Editing a minibinder against a DUF2190 family protein

The target is a DUF2190 family protein from Veillonella caviae.

Target sequence: MQARFVNNGESVTMKADKNIAYGDLVKIGDELVGVAMMNILKGETGTVAIKGAFEVLKAKVALKAGQSVYFKAADGNVTATADDGPKLGITLQEAKADALTVVVKLVG

Starting binder: MSEEEERRIDEERLRSPAVQELLRAIVEAIKAGDFGEAERLVRFASVSPSRERRILEAIRRMRERAR

The predicted pose of the binder on its target:
Amino acid sequence: MQARFVNNGESVTMKADKNIAYGDLVKIGDELVGVAMMNILKGETGTVAIKGAFEVLKAKVALKAGQSVYFKAADGNVTATADDGPKLGITLQEAKADALTVVVKLVG
Amino acid sequence: MSEEEERRIDEERLRSPAVQELLRAIVEAIKAGDFGEAERLVRFASVSPSRERRILEAIRRMRERAR
């Protein structure tokens, strides 16, 4: 056996190294990004979603439906530029450049 | 989280141009009578559930007066 079922891969439990607010985008290691499903105090563990569709803050750039977006931790939003951070997921709708949010399916 | 820590986080995030744009967009939506948009955006504006509820209630009252 080289793999055993654990769960559906919808969330992870993680220990916070700083206070994390409900609904925050959270880096998990270098390449995974999720959404905090609860407040998580520094030093405590909490649940982070890595699957699902979420409305997230975006940079002032136009986005197409089905487009990759990346989490820019410094701004707390997503961009179209891969160098800004780890991939969050794929957009489910277009968003105009001046829109403040976009719906993203997580690709965790 | 305590109310004090929530206030500290909200204040720290206000320094971000992105958050400042969000707050301005909420005010502009209210001015334009687009109360649905204002309420949608408010959900991103604060880490405090109680502050969010108070702001949403205020917007709802503004909508009722505008009818």

Every structure and binding outcome here is a computed prediction, and none has been checked by experiment.

Round 1 changes binder Met1 to Leu, Glu5 to Leu and Val47 to Thr. The predicted annotation is strongly affinity-reducing. In the starting design, Met1 lies against target Ala21, Asn39 and Leu41, Glu5 in helix 1 hydrogen-bonds to target Asn19, and loop residue Val47 touches target Ala21. The variant has no reliable placement on the target, so the damage cannot be traced to one edit. The starting design remains the template, meaning the best design so far, on which the next round builds.

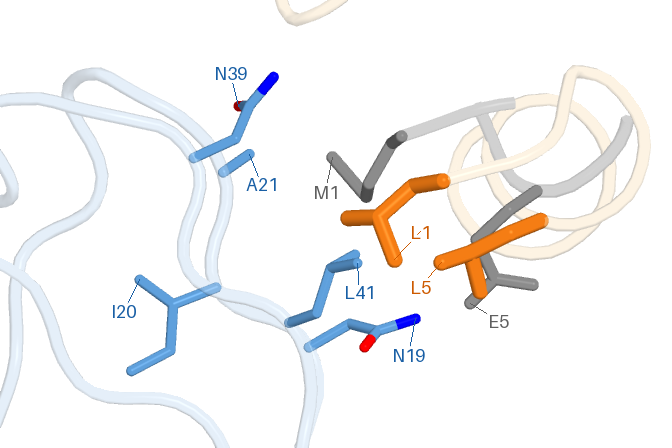
Met1 to Leu and Glu5 to Leu, overlaid on the earlier pose near target Asn19, Ala21, Asn39 and Leu41, with old side chains gray, new ones orange and target residues blue. Throughout, dashed lines are the polar contacts of just the one model drawn; the description keeps to bonds found in a majority of the models.

Round 2 tries Met1 to Arg, Leu22 to Met and Arg40 to Leu. The set seems to hurt predicted binding badly. Binder Leu22 in helix 2 only grazes target Leu100, but Arg40 in helix 3 forms a salt bridge with target Glu55 and a hydrogen bond to Thr101. A leucine side chain can make neither, which may be part of why the variant fails to dock convincingly.

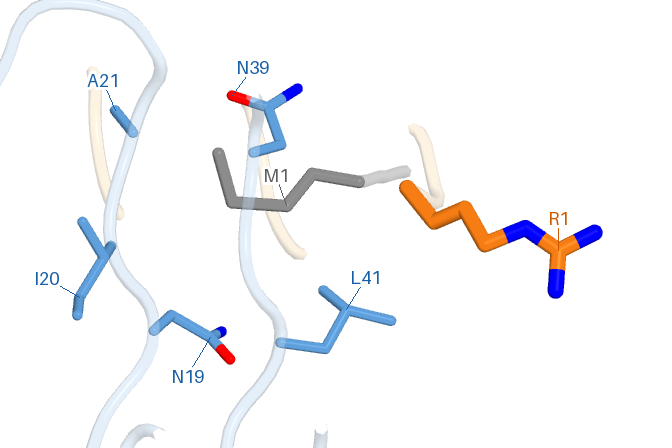
Met1 to Arg, overlaid on the earlier pose near target Ala21, Asn39 and Leu41.

Round 3 combines Glu5 to Ser, Arg40 to Tyr and Phe44 to Leu. Computed against the template, the outcome is strongly negative for binding. Binder Phe44 in helix 3 rests on target Glu55, Val56, Leu57 and Thr101, all in strands. Shrinking it while removing the charge at position 40 plausibly weakens that whole patch, though the new pose is too uncertain to tell.

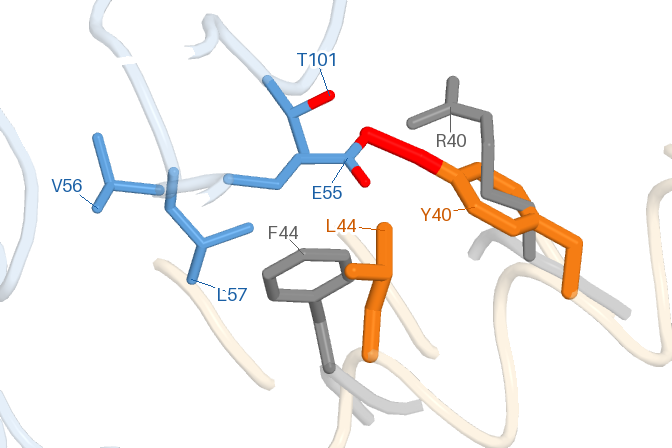
Phe44 to Leu and Arg40 to Tyr, with target Glu55, Val56, Leu57 and Thr101.

Round 4 edits the binder's loops: Ser16 to Arg, Val47 to Gly and Ser48 to Arg. The prediction marks this as affinity-enhancing. Neither serine has a steady partner, whereas Arg16 takes over the salt bridge to target Asp24 from binder Arg13, and Arg48 leans on target Tyr22. Gly47 trades valine's contact with target Ala21 for a backbone hydrogen bond to Tyr22.

The pose also shifts. Binder Met1 exchanges target Ala21 for Ile40, binder Glu6 hydrogen-bonds to target Asn39, and binder Ile9 reaches target Asn19 as Glu5 loses its hydrogen bond there. Arginine suits both a carboxylate and an aromatic ring, but the credit belongs to the set, and all three edits enter the template.

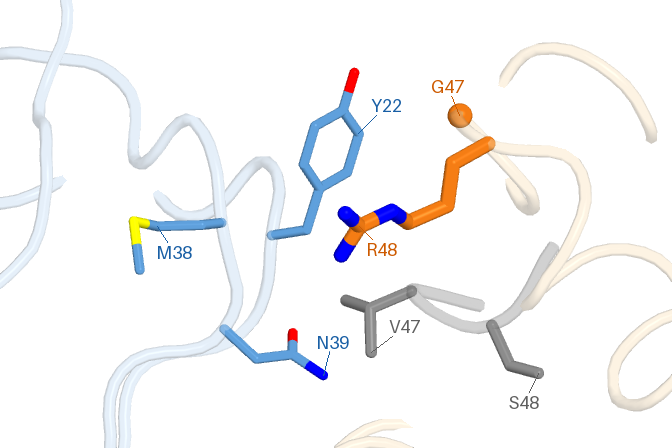
Val47 to Gly and Ser48 to Arg near target Tyr22, Met38 and Asn39, with the old binder overlaid on the new pose.

Round 5 changes Arg13 to Lys, Leu41 to Ala and Arg48 to Gln. Modelled binding appears to suffer greatly. In the template, these binder residues touch target Ala21, Leu100 and Tyr22, respectively. Each replacement is shorter, so a loss of packing across the site could explain why no dependable pose emerges.

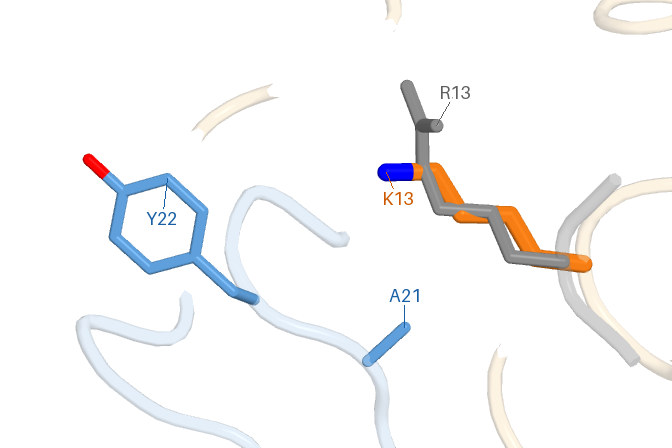
Arg13 to Lys, with target Ala21 and Tyr22.

Round 6 tries Asp10 to Asn, Glu21 to Leu and Phe44 to Met. Compared with the template, computed binding is far poorer. Met44 keeps the phenylalanine's partners, but Leu21 in helix 2 gives up a salt bridge to target Lys60 and only brushes Leu100. Binder positions 6 and 10 lose their hydrogen bonds to target Asn39, and binder Arg51 loses its bond to the backbone of target Tyr22. Their separate costs cannot be read from this variant.

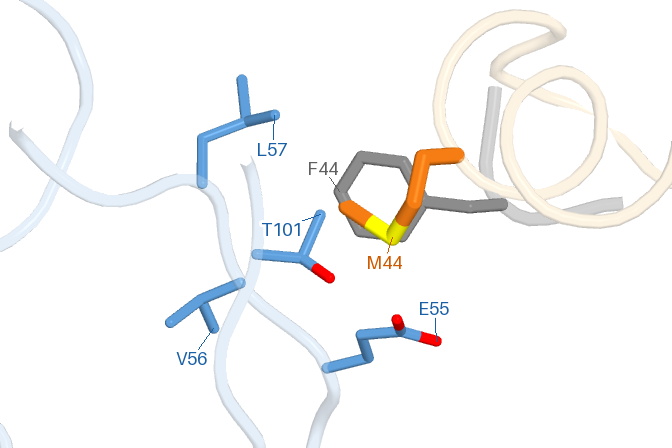
Phe44 to Met, with target Glu55, Val56, Leu57 and Thr101.

Round 7 combines Arg13 to Asp, Arg16 to Glu and Arg48 to Leu. The computed label is sharply affinity-reducing. The arginines contact target Ala21, Asp24 and Tyr22, and without them the binder finds no credible position. Repulsion is a plausible contributor, since Glu16 puts a negative charge where target Asp24 had a positive partner.

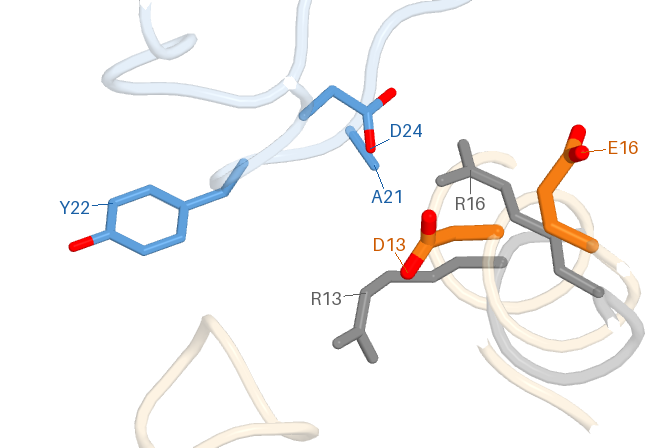
Arg13 to Asp and Arg16 to Glu, with target Ala21, Tyr22 and Asp24.

Round 8 changes only Glu6 to Lys. This seems to do major harm to predicted binding. Binder Glu6 hydrogen-bonds to target Asn39 from helix 1, and the lysine variant cannot be placed reliably. The reversed charge or longer side chain may be unwelcome here, beyond any effect of that particular bond.

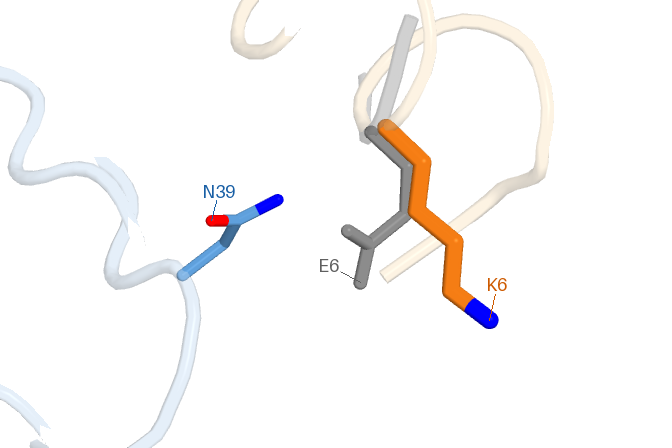
Glu6 to Lys, with target Asn39.

Round 9 brings Arg13 to Tyr, Ala29 to His and Ile30 to Leu. Against the template, the computed outcome is positive for binding. Tyr13 only skims target Ala21, where arginine sat more firmly, and positions 29 and 30 in helix 2 have no lasting target contact before or after. Binder Leu22 now settles against target Leu57 and Leu100, but the edited residues' own contacts do not explain the gain. All three edits are carried forward.

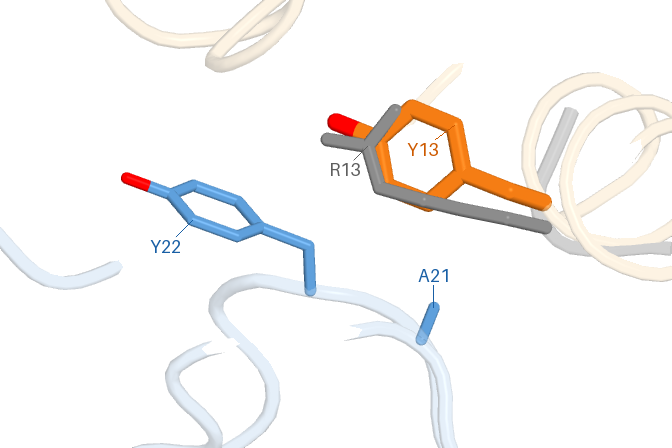
Arg13 to Tyr, with target Ala21 and Tyr22.

Round 10 returns Arg48 to Ser. The predicted annotation is affinity-reducing. Serine loses the contact with target Tyr22, probably because it is too short to lie along the ring. Since this edit stands alone, it supports a contribution from Arg48 itself, which stays in the template.

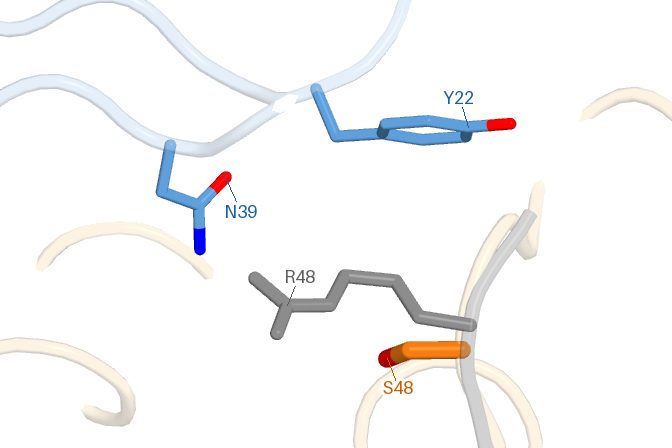
Arg48 to Ser, with target Tyr22 and Asn39.

Round 11 changes Ile55 to Val in helix 4. It seems not to matter for modelled binding. Neither residue engages the target steadily. Binder Leu22 slips off target Leu57 and Leu100 at no clear cost, which argues against that packing as the main explanation for round 9. The template keeps Ile55.

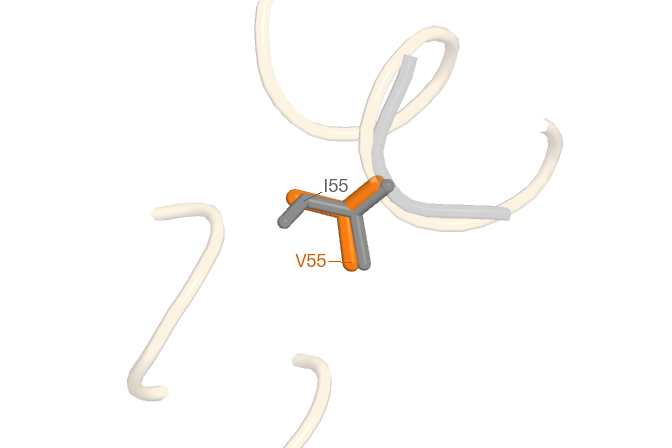
Ile55 to Val, with no target residue near enough to draw.

Round 12 tries Asp10 to Ile in helix 1. Computed against the template, binding is flat. Binder positions 10 and 6 both lose their hydrogen bonds to target Asn39, so these look dispensable, perhaps because water can replace them. This also suggests that the trouble in round 8 comes from introducing lysine. The edit is not kept.

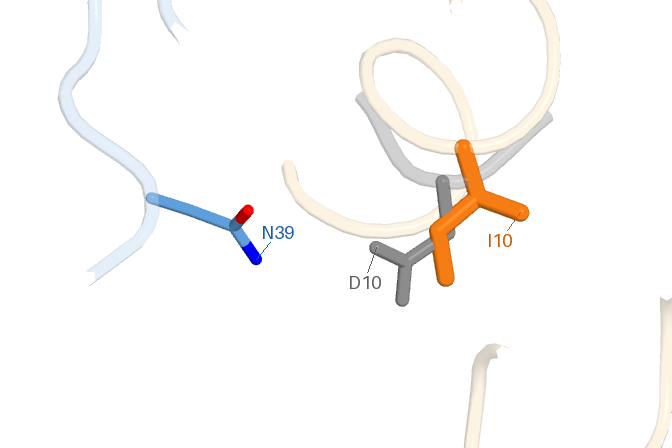
Asp10 to Ile, with target Asn39.

Round 13 combines Glu4 to Asp, Ile9 to Glu and Arg16 to Thr. The prediction labels the set heavily affinity-reducing. Binder Glu4 has no steady partner, but Ile9 nestles among target Asn19, Ala21 and Asn39, and Arg16 pairs with target Asp24. No trustworthy pose results. Burying a charge at position 9 and removing the salt bridge are both reasonable suspects.

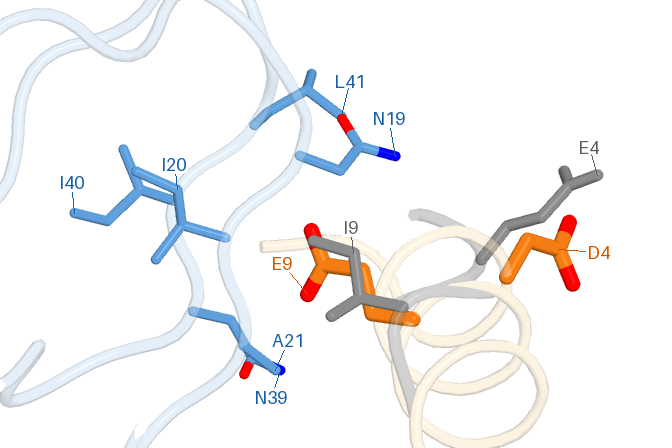
Ile9 to Glu and Glu4 to Asp, overlaid on the earlier pose near target Asn19, Ala21, Asn39 and Leu41.

Round 14 changes Glu5 to Met, Glu6 to His and Ile9 to Met. Together they seem to hurt predicted binding. Met5 still touches target Leu41, and His6 retains the hydrogen bond and packing with target Asn39. Met9 swaps target Ala21 for Ile20, while binder Asp10 loses its bond to Asn39. Flexible methionine may fit less snugly than branched isoleucine, but such similar contacts leave the cause open.

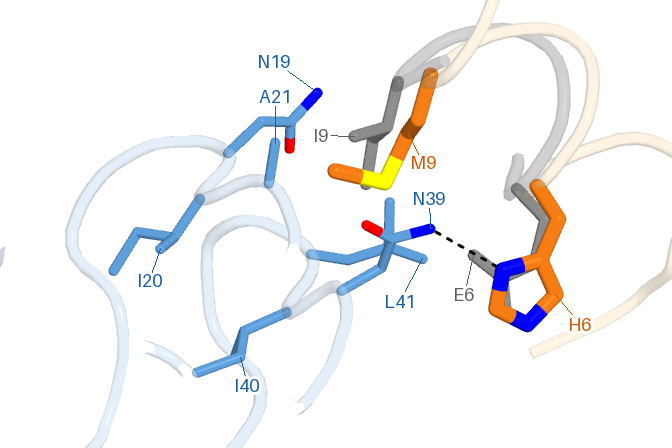
Ile9 to Met and Glu6 to His, with target Asn19, Ile20, Ala21 and Asn39.

Round 15 tries Ser46 to Gly at the end of helix 3. Relative to the template, the computed result is positive for binding. Neither residue holds a contact with the target, so the contacts offer no explanation. Glycine allows backbone angles that are difficult for other residues, which might help the adjoining binder loop sit against target Tyr22. Gly46 joins the template.

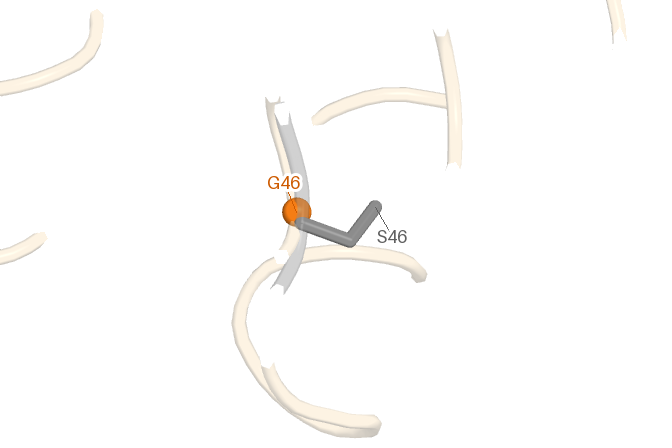
Ser46 to Gly, with no target residue near enough to draw.

Round 16 brings Glu5 to Arg, Glu21 to Asn and Phe44 to Tyr. The modelled annotation is strongly affinity-reducing. Arg5 adds a salt bridge to target Glu44, and binder Tyr44 keeps its packing while adding a hydrogen bond to the backbone of target Leu57. However, Asn21 lets go of target Lys60 and Leu100, and binder Leu22 also leaves Leu100. New polar contacts do not guarantee a better design, and the loss at position 21 may outweigh them.

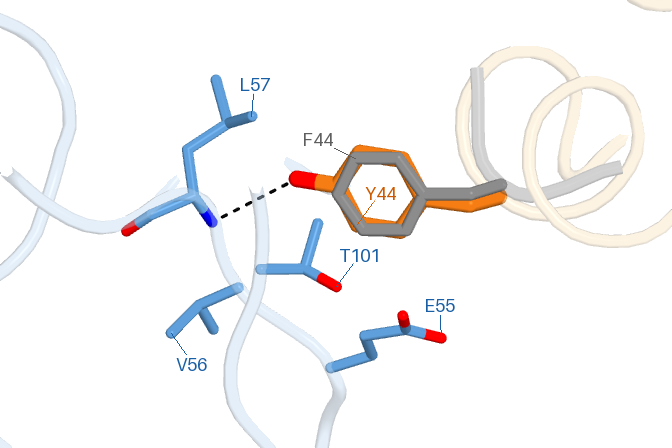
Phe44 to Tyr, with target Glu55, Val56, Leu57 and Thr101.

Round 17 changes Glu12 to Phe in helix 1. Predicted binding seems indifferent to it. The hydrogen bond to target Asn19 disappears and the ring finds no steady partner, so that bond appears to contribute little. The template keeps Glu12.

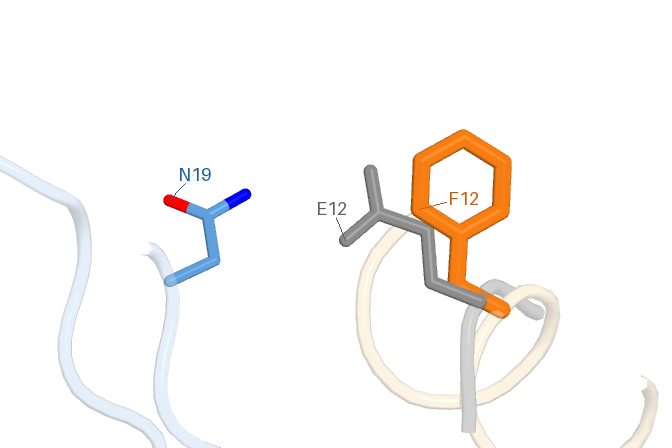
Glu12 to Phe, with target Asn19.

Round 18 combines Asp10 to Glu, Glu21 to Asn and Leu41 to Met. Set against the template, the computed outcome is strongly negative for binding. Binder Met41 still touches target Leu100, but Glu10 makes no bond to target Asn39, and binder Glu6 stops packing there. Asn21 again loses target Lys60 and Leu100. Because position 10 tolerates isoleucine, position 21 is the likeliest cause, although it is not isolated.

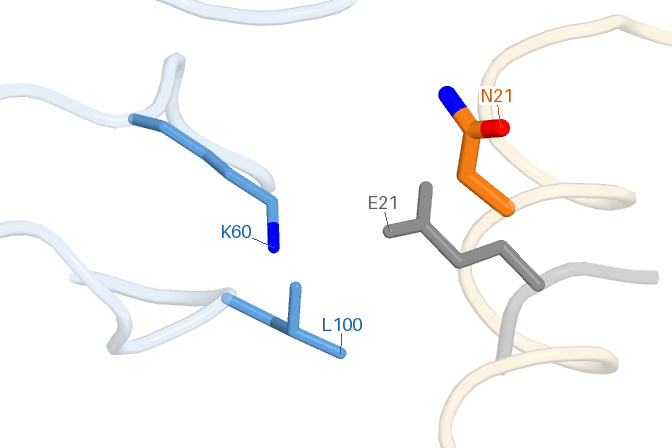
Glu21 to Asn, with target Lys60 and Leu100.

Round 19 changes Arg51 to Gln in helix 4. The predicted label is severely affinity-reducing. Arginine both lies against target Tyr22 and hydrogen-bonds to its backbone, while the shorter, neutral glutamine does neither. Binder Glu12 also loses its bond to target Asn19, but round 17 suggests that costs little, which points to the Tyr22 contacts as the important loss.

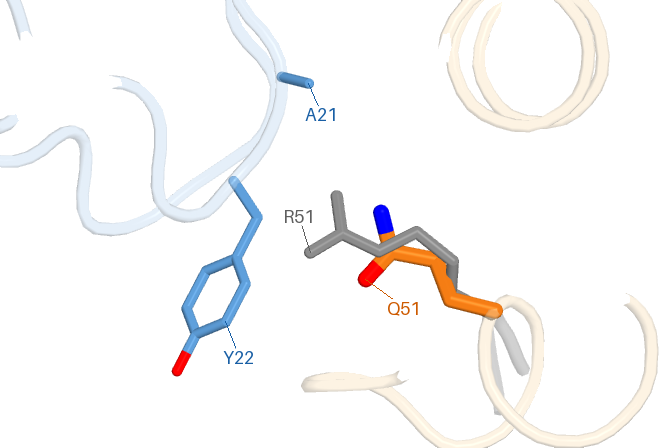
Arg51 to Gln, with target Ala21 and Tyr22.

The best design overall is the template from round 15, which is predicted to bind far better than the start and has a confidently modelled interface. It carries Tyr13, Arg16, His29, Leu30, Gly46, Gly47 and Arg48.

Final binder: MSEEEERRIDEEYLRRPAVQELLRAIVEHLKAGDFGEAERLVRFAGGRPSRERRILEAIRRMRERAR

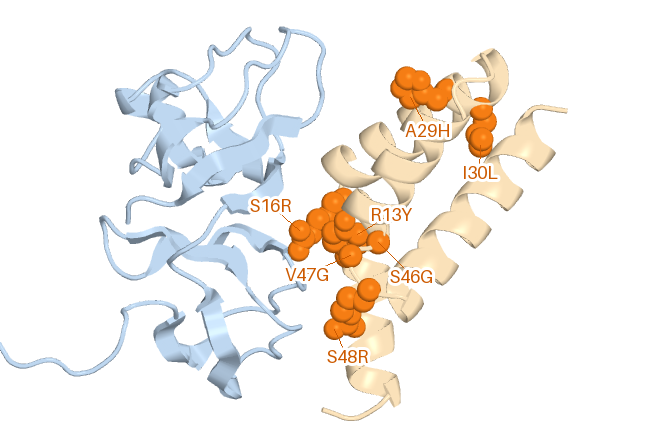
The final complex, with the target pale blue, the binder pale orange and side chains that differ from the start as orange spheres.

The predictions most clearly favor long side chains around target Tyr22, where binder Arg48 and especially Arg51 are each supported by a single edit. They also favor glycine at nearby position 46. Gly47, with its backbone bond to that tyrosine, and Arg16, facing target Asp24, are favored as part of a group.

On evidence from combined edits, the predictions also favor charged partners flanking hydrophobic packing. That means binder Glu21 opposite target Lys60, binder Arg40 opposite target Glu55, binder Phe44 across the target strands, and binder Leu41 against target Leu100. In helix 1, they favor keeping the nonpolar Ile9 among target Asn19, Ala21 and Asn39.

Binder positions 10, 12 and 55 each tolerate the single edit tried there, so not every modelled hydrogen bond needs protecting. What the predictions advise against is lysine at position 6, shorter neutral side chains at 48 or 51, and combinations that put a charge at 9 or remove the matching charges at 16, 21 or 40.